# Designing a minibinder against bacterial acylphosphatase

The binder covers a patch of bacterial acylphosphatase made of a strand and the loop that follows it, bordered by another strand and part of a helix. The patch offers hydrophobic side chains and accessible backbone groups, with charged residues at either end.

Target sequence: MIAYILTIYGKVQGVFYRDFVQENAKKLHITGWVKNETDGSVSAFVQGERGNLLALIDILETGPSHADVTRIEKTALLPEESLKEFTIK

Starting 92-residue minibinder: LNAATAIKILPFFSKIIMKYAERAGYVDLSDEEQEKIVEALNGLINAAKKAVEAEEKAGKSKKKIKAMKKKIEKEQKTLNKKLIFLAKMPKQ

Modelled complex:
Amino acid sequence: MIAYILTIYGKVQGVFYRDFVQENAKKLHITGWVKNETDGSVSAFVQGERGNLLALIDILETGPSHADVTRIEKTALLPEESLKEFTIK
Amino acid sequence: LNAATAIKILPFFSKIIMKYAERAGYVDLSDEEQEKIVEALNGLINAAKKAVEAEEKAGKSKKKIKAMKKKIEKEQKTLNKKLIFLAKMPKQ
């Protein structure tokens, strides 16, 4: 199990982006959280199997139909195994 | 290796790895290099967790086991805060 913190830039708030993240994370057995940041970005803590995490990142780069993702920054972190779900903050 | 010793040495060795990450410029490292640093830190965390689990199975006090698990969790959170800080430092 590995983890990333993601910072997602673009037109990503007010377009159901956090719901899109949660839905796809659940399908890929990924736990963590997603939240809107005050600077207009979205941040997500994502953990699971590396292949599934990379697949999620590819999906998130596309985004839902009304989103416009310009950049996703990824940084490796230690997993938090006590997180059993994927929640919207 | 008993759980008390594993918990005591955990911050010592993780500090060595974190100093390496800082001197190497964590933000400038490749994805693979960052993941190797995290894997090393996670190995230390998991070794301490396994030592605590072995003592739990051997019937050690539930209160002591809970306290030891909390110490490991606190160290893990501290390390993640440091990794986030290092990742936000200006590129060299």
């Amino acid at each position: 199990m590995i983890a990333y913190i993601l910072t997602i830039y673009g037109k990503v708030q007010g377009v159901f982006y956090r719901d899109f993240v949660q839905e796809n994370a659940k399908k890929l057995h990924i736990t963590g959280w997603v939240k809107n940041e005050t600077d207009g970005s979205v941040s997500a803590f994502v953990q699971g199997e590396r292949g599934n995490l990379l697949a999620l990142i590819d999906i998130l780069e596309t985004g839902p139909s009304h989103a416009d993702v310009t950049r996703i920054e990824k940084t490796a972190l230690l997993p938090e195994e006590s997180l059993k779900e994927f929640t919207i903050k | 290796l008993n759980a008390a010793t594993a918990i005591k040495i955990l911050p010592f060795f993780s500090k060595i790895i974190m100093k390496y990450a800082e001197r190497a410029g964590y933000v400038d490292l490749s994805d693979e290099e960052q993941e190797k640093i995290v894997e090393a830190l996670n190995g230390l965390i998991n070794a301490a967790k396994k030592a605590v689990e072995a003592e739990e199975k051997a019937g050690k006090s539930k209160k002591k086991i809970k306290a030891m698990k909390k110490k490991i969790e606190k160290e893990q959170k501290t390390l993640n805060k440091k990794l986030i800080f290092l990742a936000k430092m200006p590129k060299q």

All structures here, and every gain, loss or lack of change in binding, are computed rather than measured. Each trial alters the parent sequence, meaning the best design so far, and is compared with it.

Trial 1. D31E and L41I alter the binder's second helix, where D31 forms a salt bridge with target K74 and L41 rests against target L78. The variant is predicted to bind more weakly. Both new residues keep those partners, while binder L83 replaces L79 against L78. Shifted packing may be responsible, but the two effects cannot be separated.

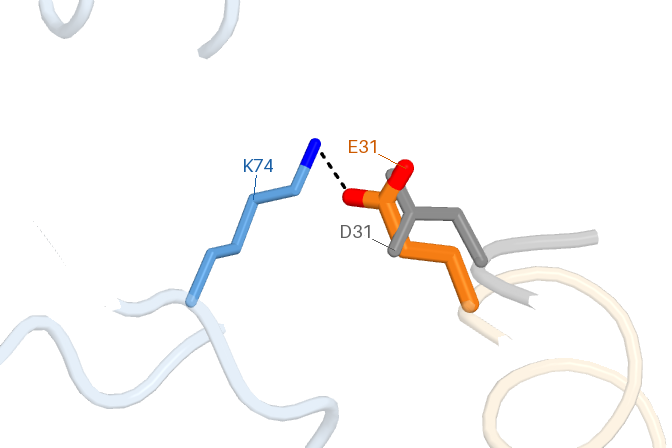
D31E is shown near target K74, with the old side chain gray, the new one orange and the target residue blue. Only one of the repeated predictions is pictured each time, with dashes for its possible hydrogen bonds; the discussion ignores those that don't recur across predictions.

Trial 2. L41F alone replaces the leucine that meets target L78. Predicted binding is weaker. F41 still touches L78, so the contacts offer no clear explanation, though a rigid ring may fit less comfortably.

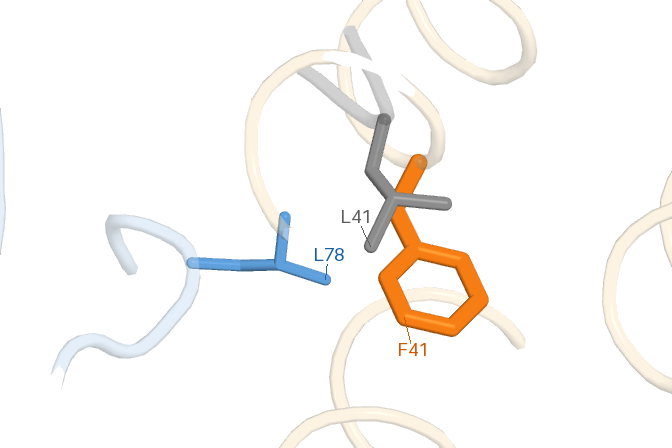
L41F is shown beside target L78.

Trial 3. Y26E changes a loop tyrosine that touches target T75 and hydrogen-bonds to the A76 backbone. Q76K changes a third-helix glutamine that touches target L78 and hydrogen-bonds to the P79 backbone. This design is predicted to bind more tightly and becomes the parent sequence. K76 keeps the backbone bond and adds a salt bridge to target E80, while E26 makes no lasting contact. The new charge pair plausibly outweighs the losses, although neither substitution is tested alone.

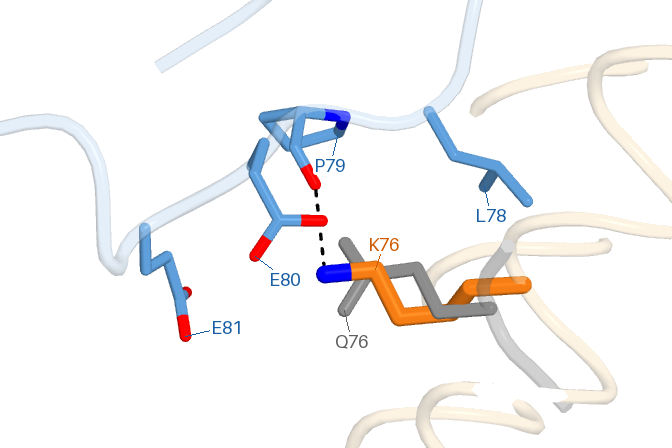
Q76K is shown with target L78, P79, E80 and E81.

Trial 4. D31E lengthens the partner of target K74, and A87Y enlarges a third-helix alanine lying against target T75. The pair is predicted to bind much more weakly. E31 retains its salt bridge and Y87 adds a hydrogen bond to the target's A76 backbone, but binder K76 loses target E80 and binder N42 loses target P79. Bulk at one end of the interface may disturb the other, though D31E could also contribute.

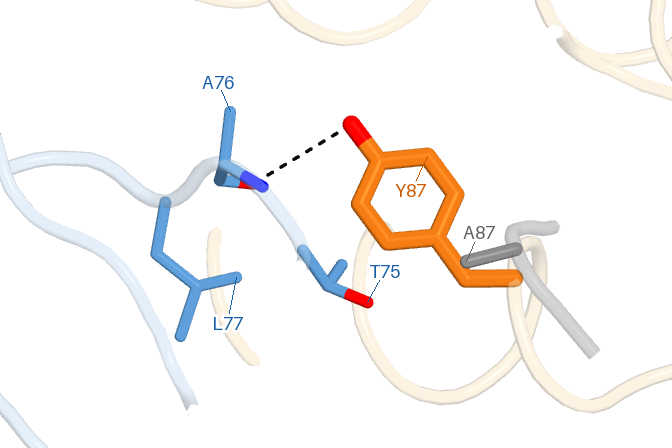
A87Y is shown with target T75, A76 and L77.

Trial 5. E35V replaces a second-helix glutamate that hydrogen-bonds to target Y4 and pairs with target R50. Modelled binding tightens, and the substitution joins the parent sequence. V35 nestles against target I2 and R50, while binder D31 gives up its K74 salt bridge to engage Y4 and R50. The likely benefit is that valine adds nonpolar contact while a neighbour takes over the polar work.

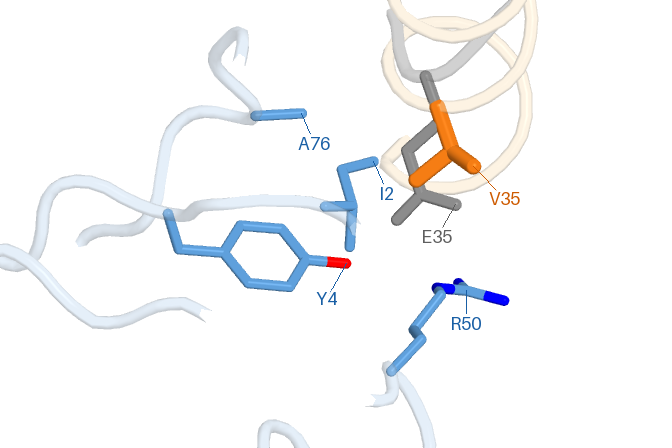
E35V is shown among target I2, Y4, R50 and A76.

Trial 6. K76E and N80K both lie in the third helix. K76 touches target L78 and bonds to the P79 backbone; N80 touches target L77 and L78 and bonds to the L78 backbone. The result is predicted to bind much more weakly. E76 disengages, and K80 takes up the P79 bond and a salt bridge to target E80. Losing the L78 backbone bond may be costly, as may bringing another negative charge toward this acidic loop.

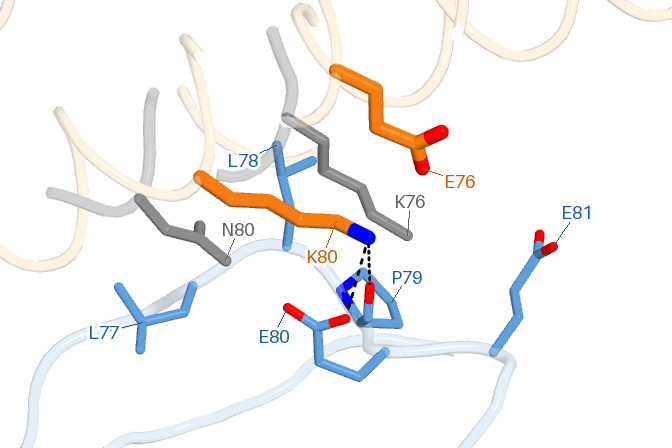
N80K and K76E are shown along target residues L77 to E81.

Trial 7. N80Q extends that same asparagine, and L83Q makes a third-helix leucine against target L77 polar. Computed binding is far weaker. Both glutamines hydrogen-bond to the target backbone, and Q83 still touches L77. The added bonds perhaps fail to repay the cost of burying flexible polar groups and giving up a hydrophobic one.

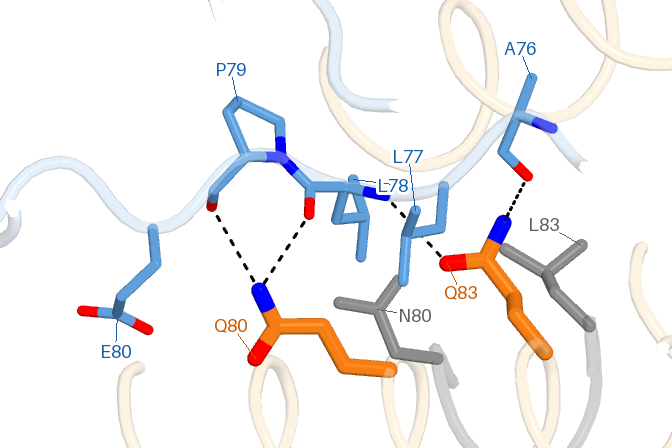
N80Q and L83Q are shown along target residues A76 to E80.

Trial 8. V27R changes a binder loop valine that has no persistent contact with the target. Predicted binding is essentially unchanged, and the parent sequence keeps valine. Arginine finds no steady partner either, which probably explains the indifference.

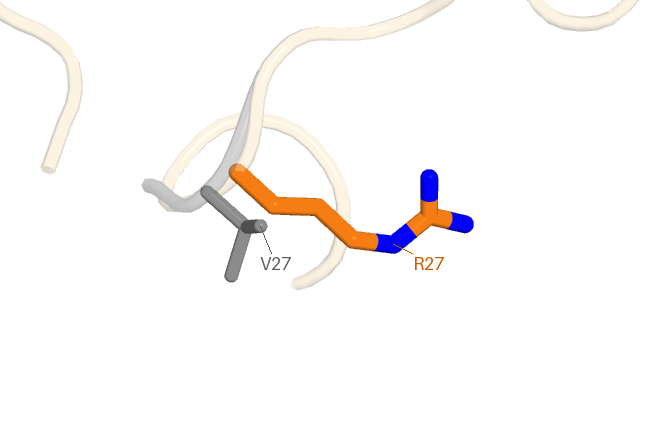
V27R is shown with no target residue near enough to draw.

Trial 9. V35K replaces the valine against target I2 and R50, while L79V shortens a third-helix leucine touching target L78. The variant is expected to bind much more weakly. V79 still reaches L78, but K35 loses the packing and puts a positive charge near R50, and binder D31 lets go of Y4 and R50. Repulsion is a plausible cause, although L79V may share the blame.

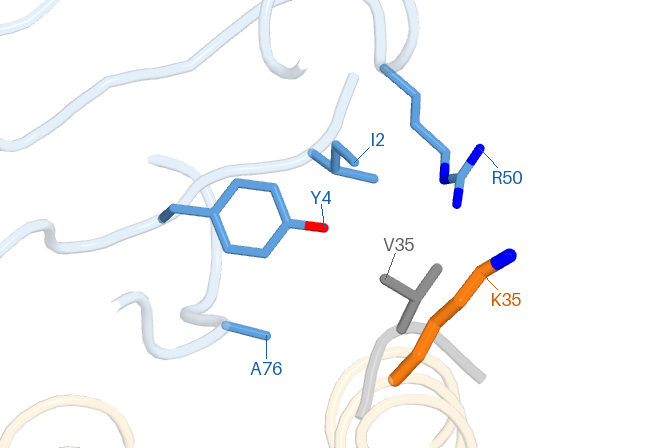
V35K is shown among target I2, Y4, R50 and A76.

Trial 10. V38A trims a second-helix valine that contacts target I2, A76, L77 and L78. It is predicted to bind about as tightly as the parent sequence and is not carried forward. Alanine keeps only A76 and L77, suggesting that valine's extra reach contributes little.

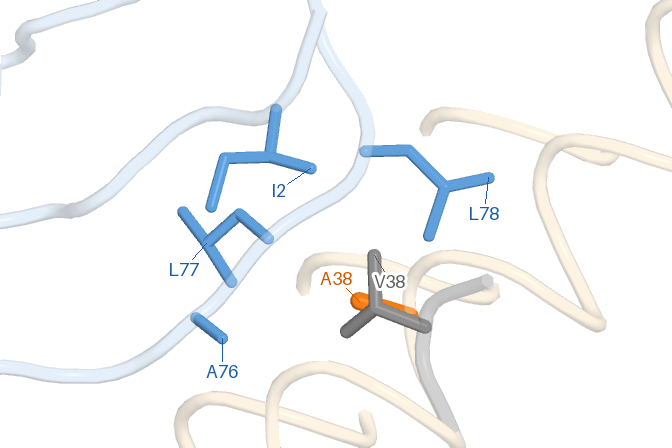
V38A is shown with target I2, A76, L77 and L78.

Trial 11. V35W puts tryptophan where valine meets target I2 and R50. Much weaker binding is predicted. W35 touches the same residues, but binder D31 abandons target Y4 and R50 and returns to K74. The large ring probably crowds out its neighbour's polar interactions.

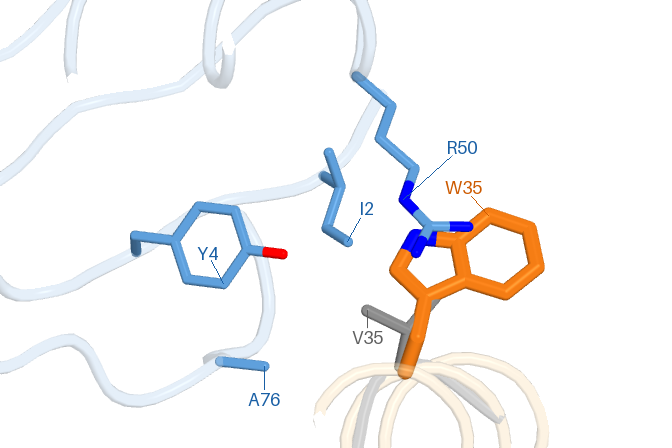
V35W is shown among target I2, Y4, R50 and A76.

Trial 12. E26W replaces the loop glutamate, which has no stable target partner. The design is predicted to bind more tightly and becomes the parent sequence. W26 lies against target A76 and hydrogen-bonds to target T75, and binder Q34 also gains a bond to T75. Tryptophan likely suits this strand by combining a broad nonpolar face with a hydrogen-bond donor.

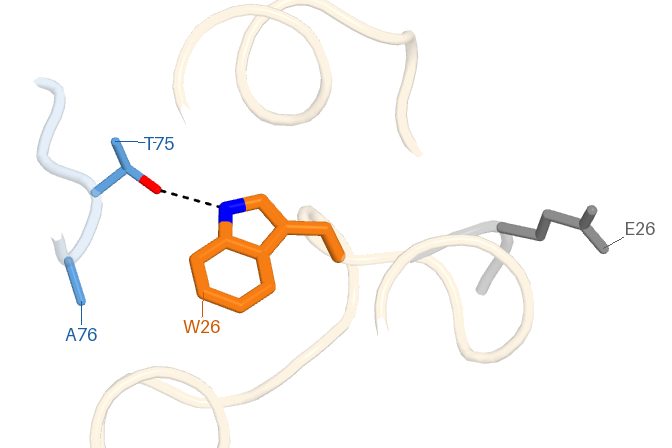
E26W is shown near target T75 and A76, with the old binder laid onto the new pose.

Trial 13. Q34M changes a second-helix glutamine that hydrogen-bonds to target T75 and the A76 backbone. Modelled binding weakens. Methionine only grazes those residues, binder W26 loses its T75 bond, and binder L41 loses target L78. The two side chains are similar in length, so the amide appears to be what matters.

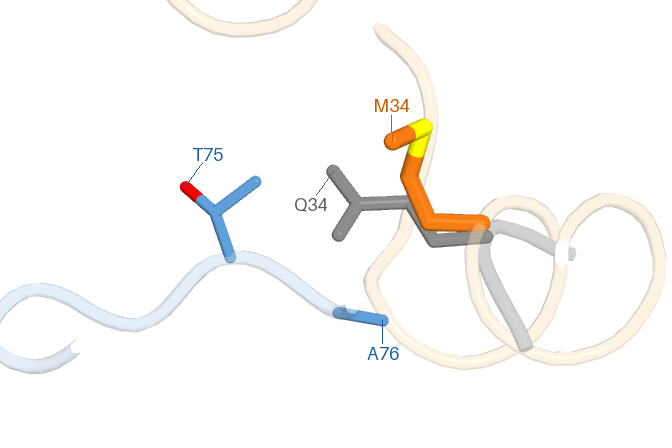
Q34M is shown beside target T75 and A76.

Trial 14. L41Y revisits the leucine next to target L78. This variant is predicted to bind more weakly. Tyrosine keeps the contact, as phenylalanine does, which hints at a preference for leucine's shape over an aromatic ring.

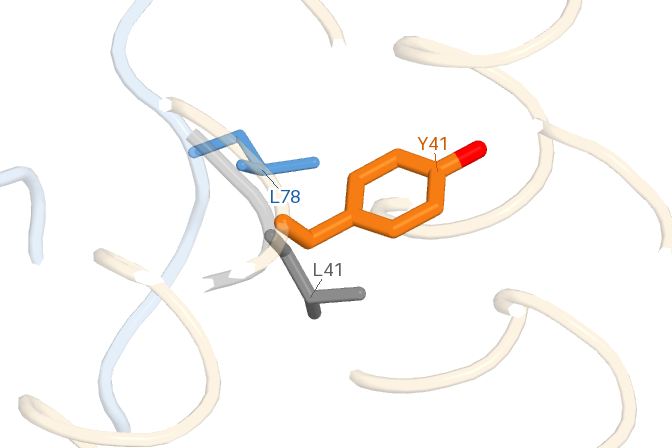
L41Y is shown beside target L78.

Trial 15. V35F enlarges the valine against target I2 and R50, and K49Y replaces a second-helix lysine paired with target E81. Together they give weaker predicted binding. F35 keeps both partners, but Y49 has none; binder D31 also loses its packing against target Y4, and binder Q34 its bond to T75. Crowding, the missing salt bridge or both could be responsible.

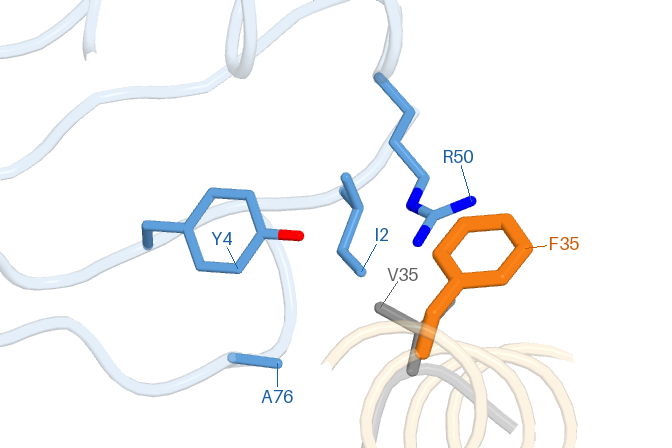
V35F is shown among target I2, Y4, R50 and A76.

Trial 16. V38W replaces the valine surrounded by target I2, A76, L77 and L78. The design is predicted to bind far more weakly. W38 gains a hydrogen bond to the L77 backbone but loses L78, while binder W26 and D31 lose their bonds to target T75 and Y4. Since alanine is tolerated here, the likely problem is too little room.

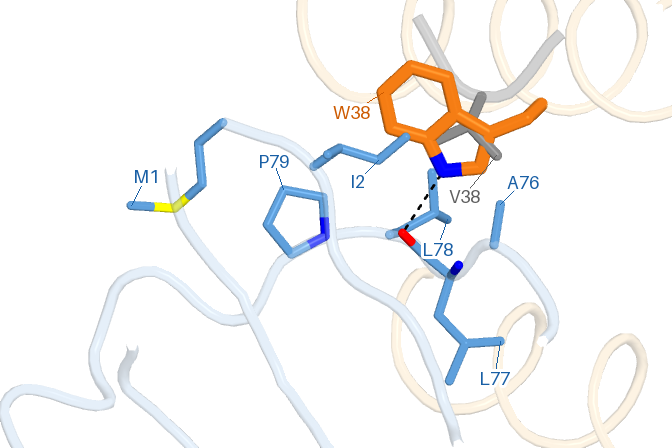
V38W is shown with target M1, I2 and residues A76 to P79.

The best design is the one from trial 12. It differs from the start by Y26W, E35V and Q76K, and is predicted to bind much more tightly, with a confidently modelled interface.

Final sequence: LNAATAIKILPFFSKIIMKYAERAGWVDLSDEEQVKIVEALNGLINAAKKAVEAEEKAGKSKKKIKAMKKKIEKEKKTLNKKLIFLAKMPKQ

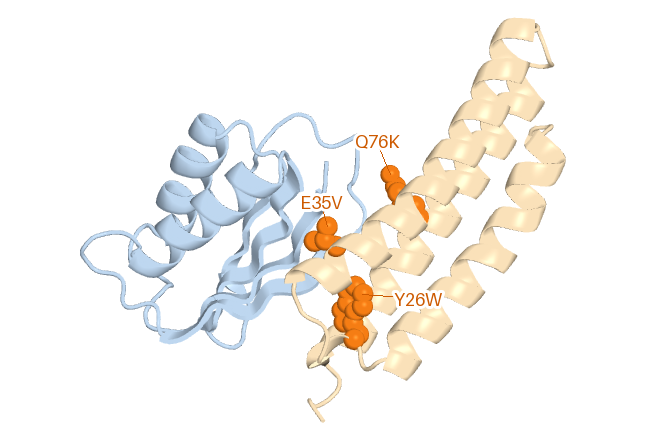
The final complex is shown with the target pale blue, the binder pale orange and the side chains that differ from the start as orange spheres.

The predictions favor a binder that covers target L77 and L78 with aliphatic side chains, including leucines at binder positions 41, 79 and 83, while the amides of binder Q34 and N80 hydrogen-bond to the target backbone. They favor small nonpolar residues where space seems limited: valine at 35, and valine or alanine at 38. Around this centre, the preferred design places W26 by target T75 and A76, D31 by target Y4 and R50, and lysines at 76 and 49 opposite target E80 and E81.

The predictions disfavor tryptophan at binder positions 35 and 38, aromatic rings at 41 and loss of the amide at 34. Less certainly, because the evidence comes from paired substitutions, they also argue against positive charge near target R50, added negative charge near target E80 and longer side chains in place of binder N80.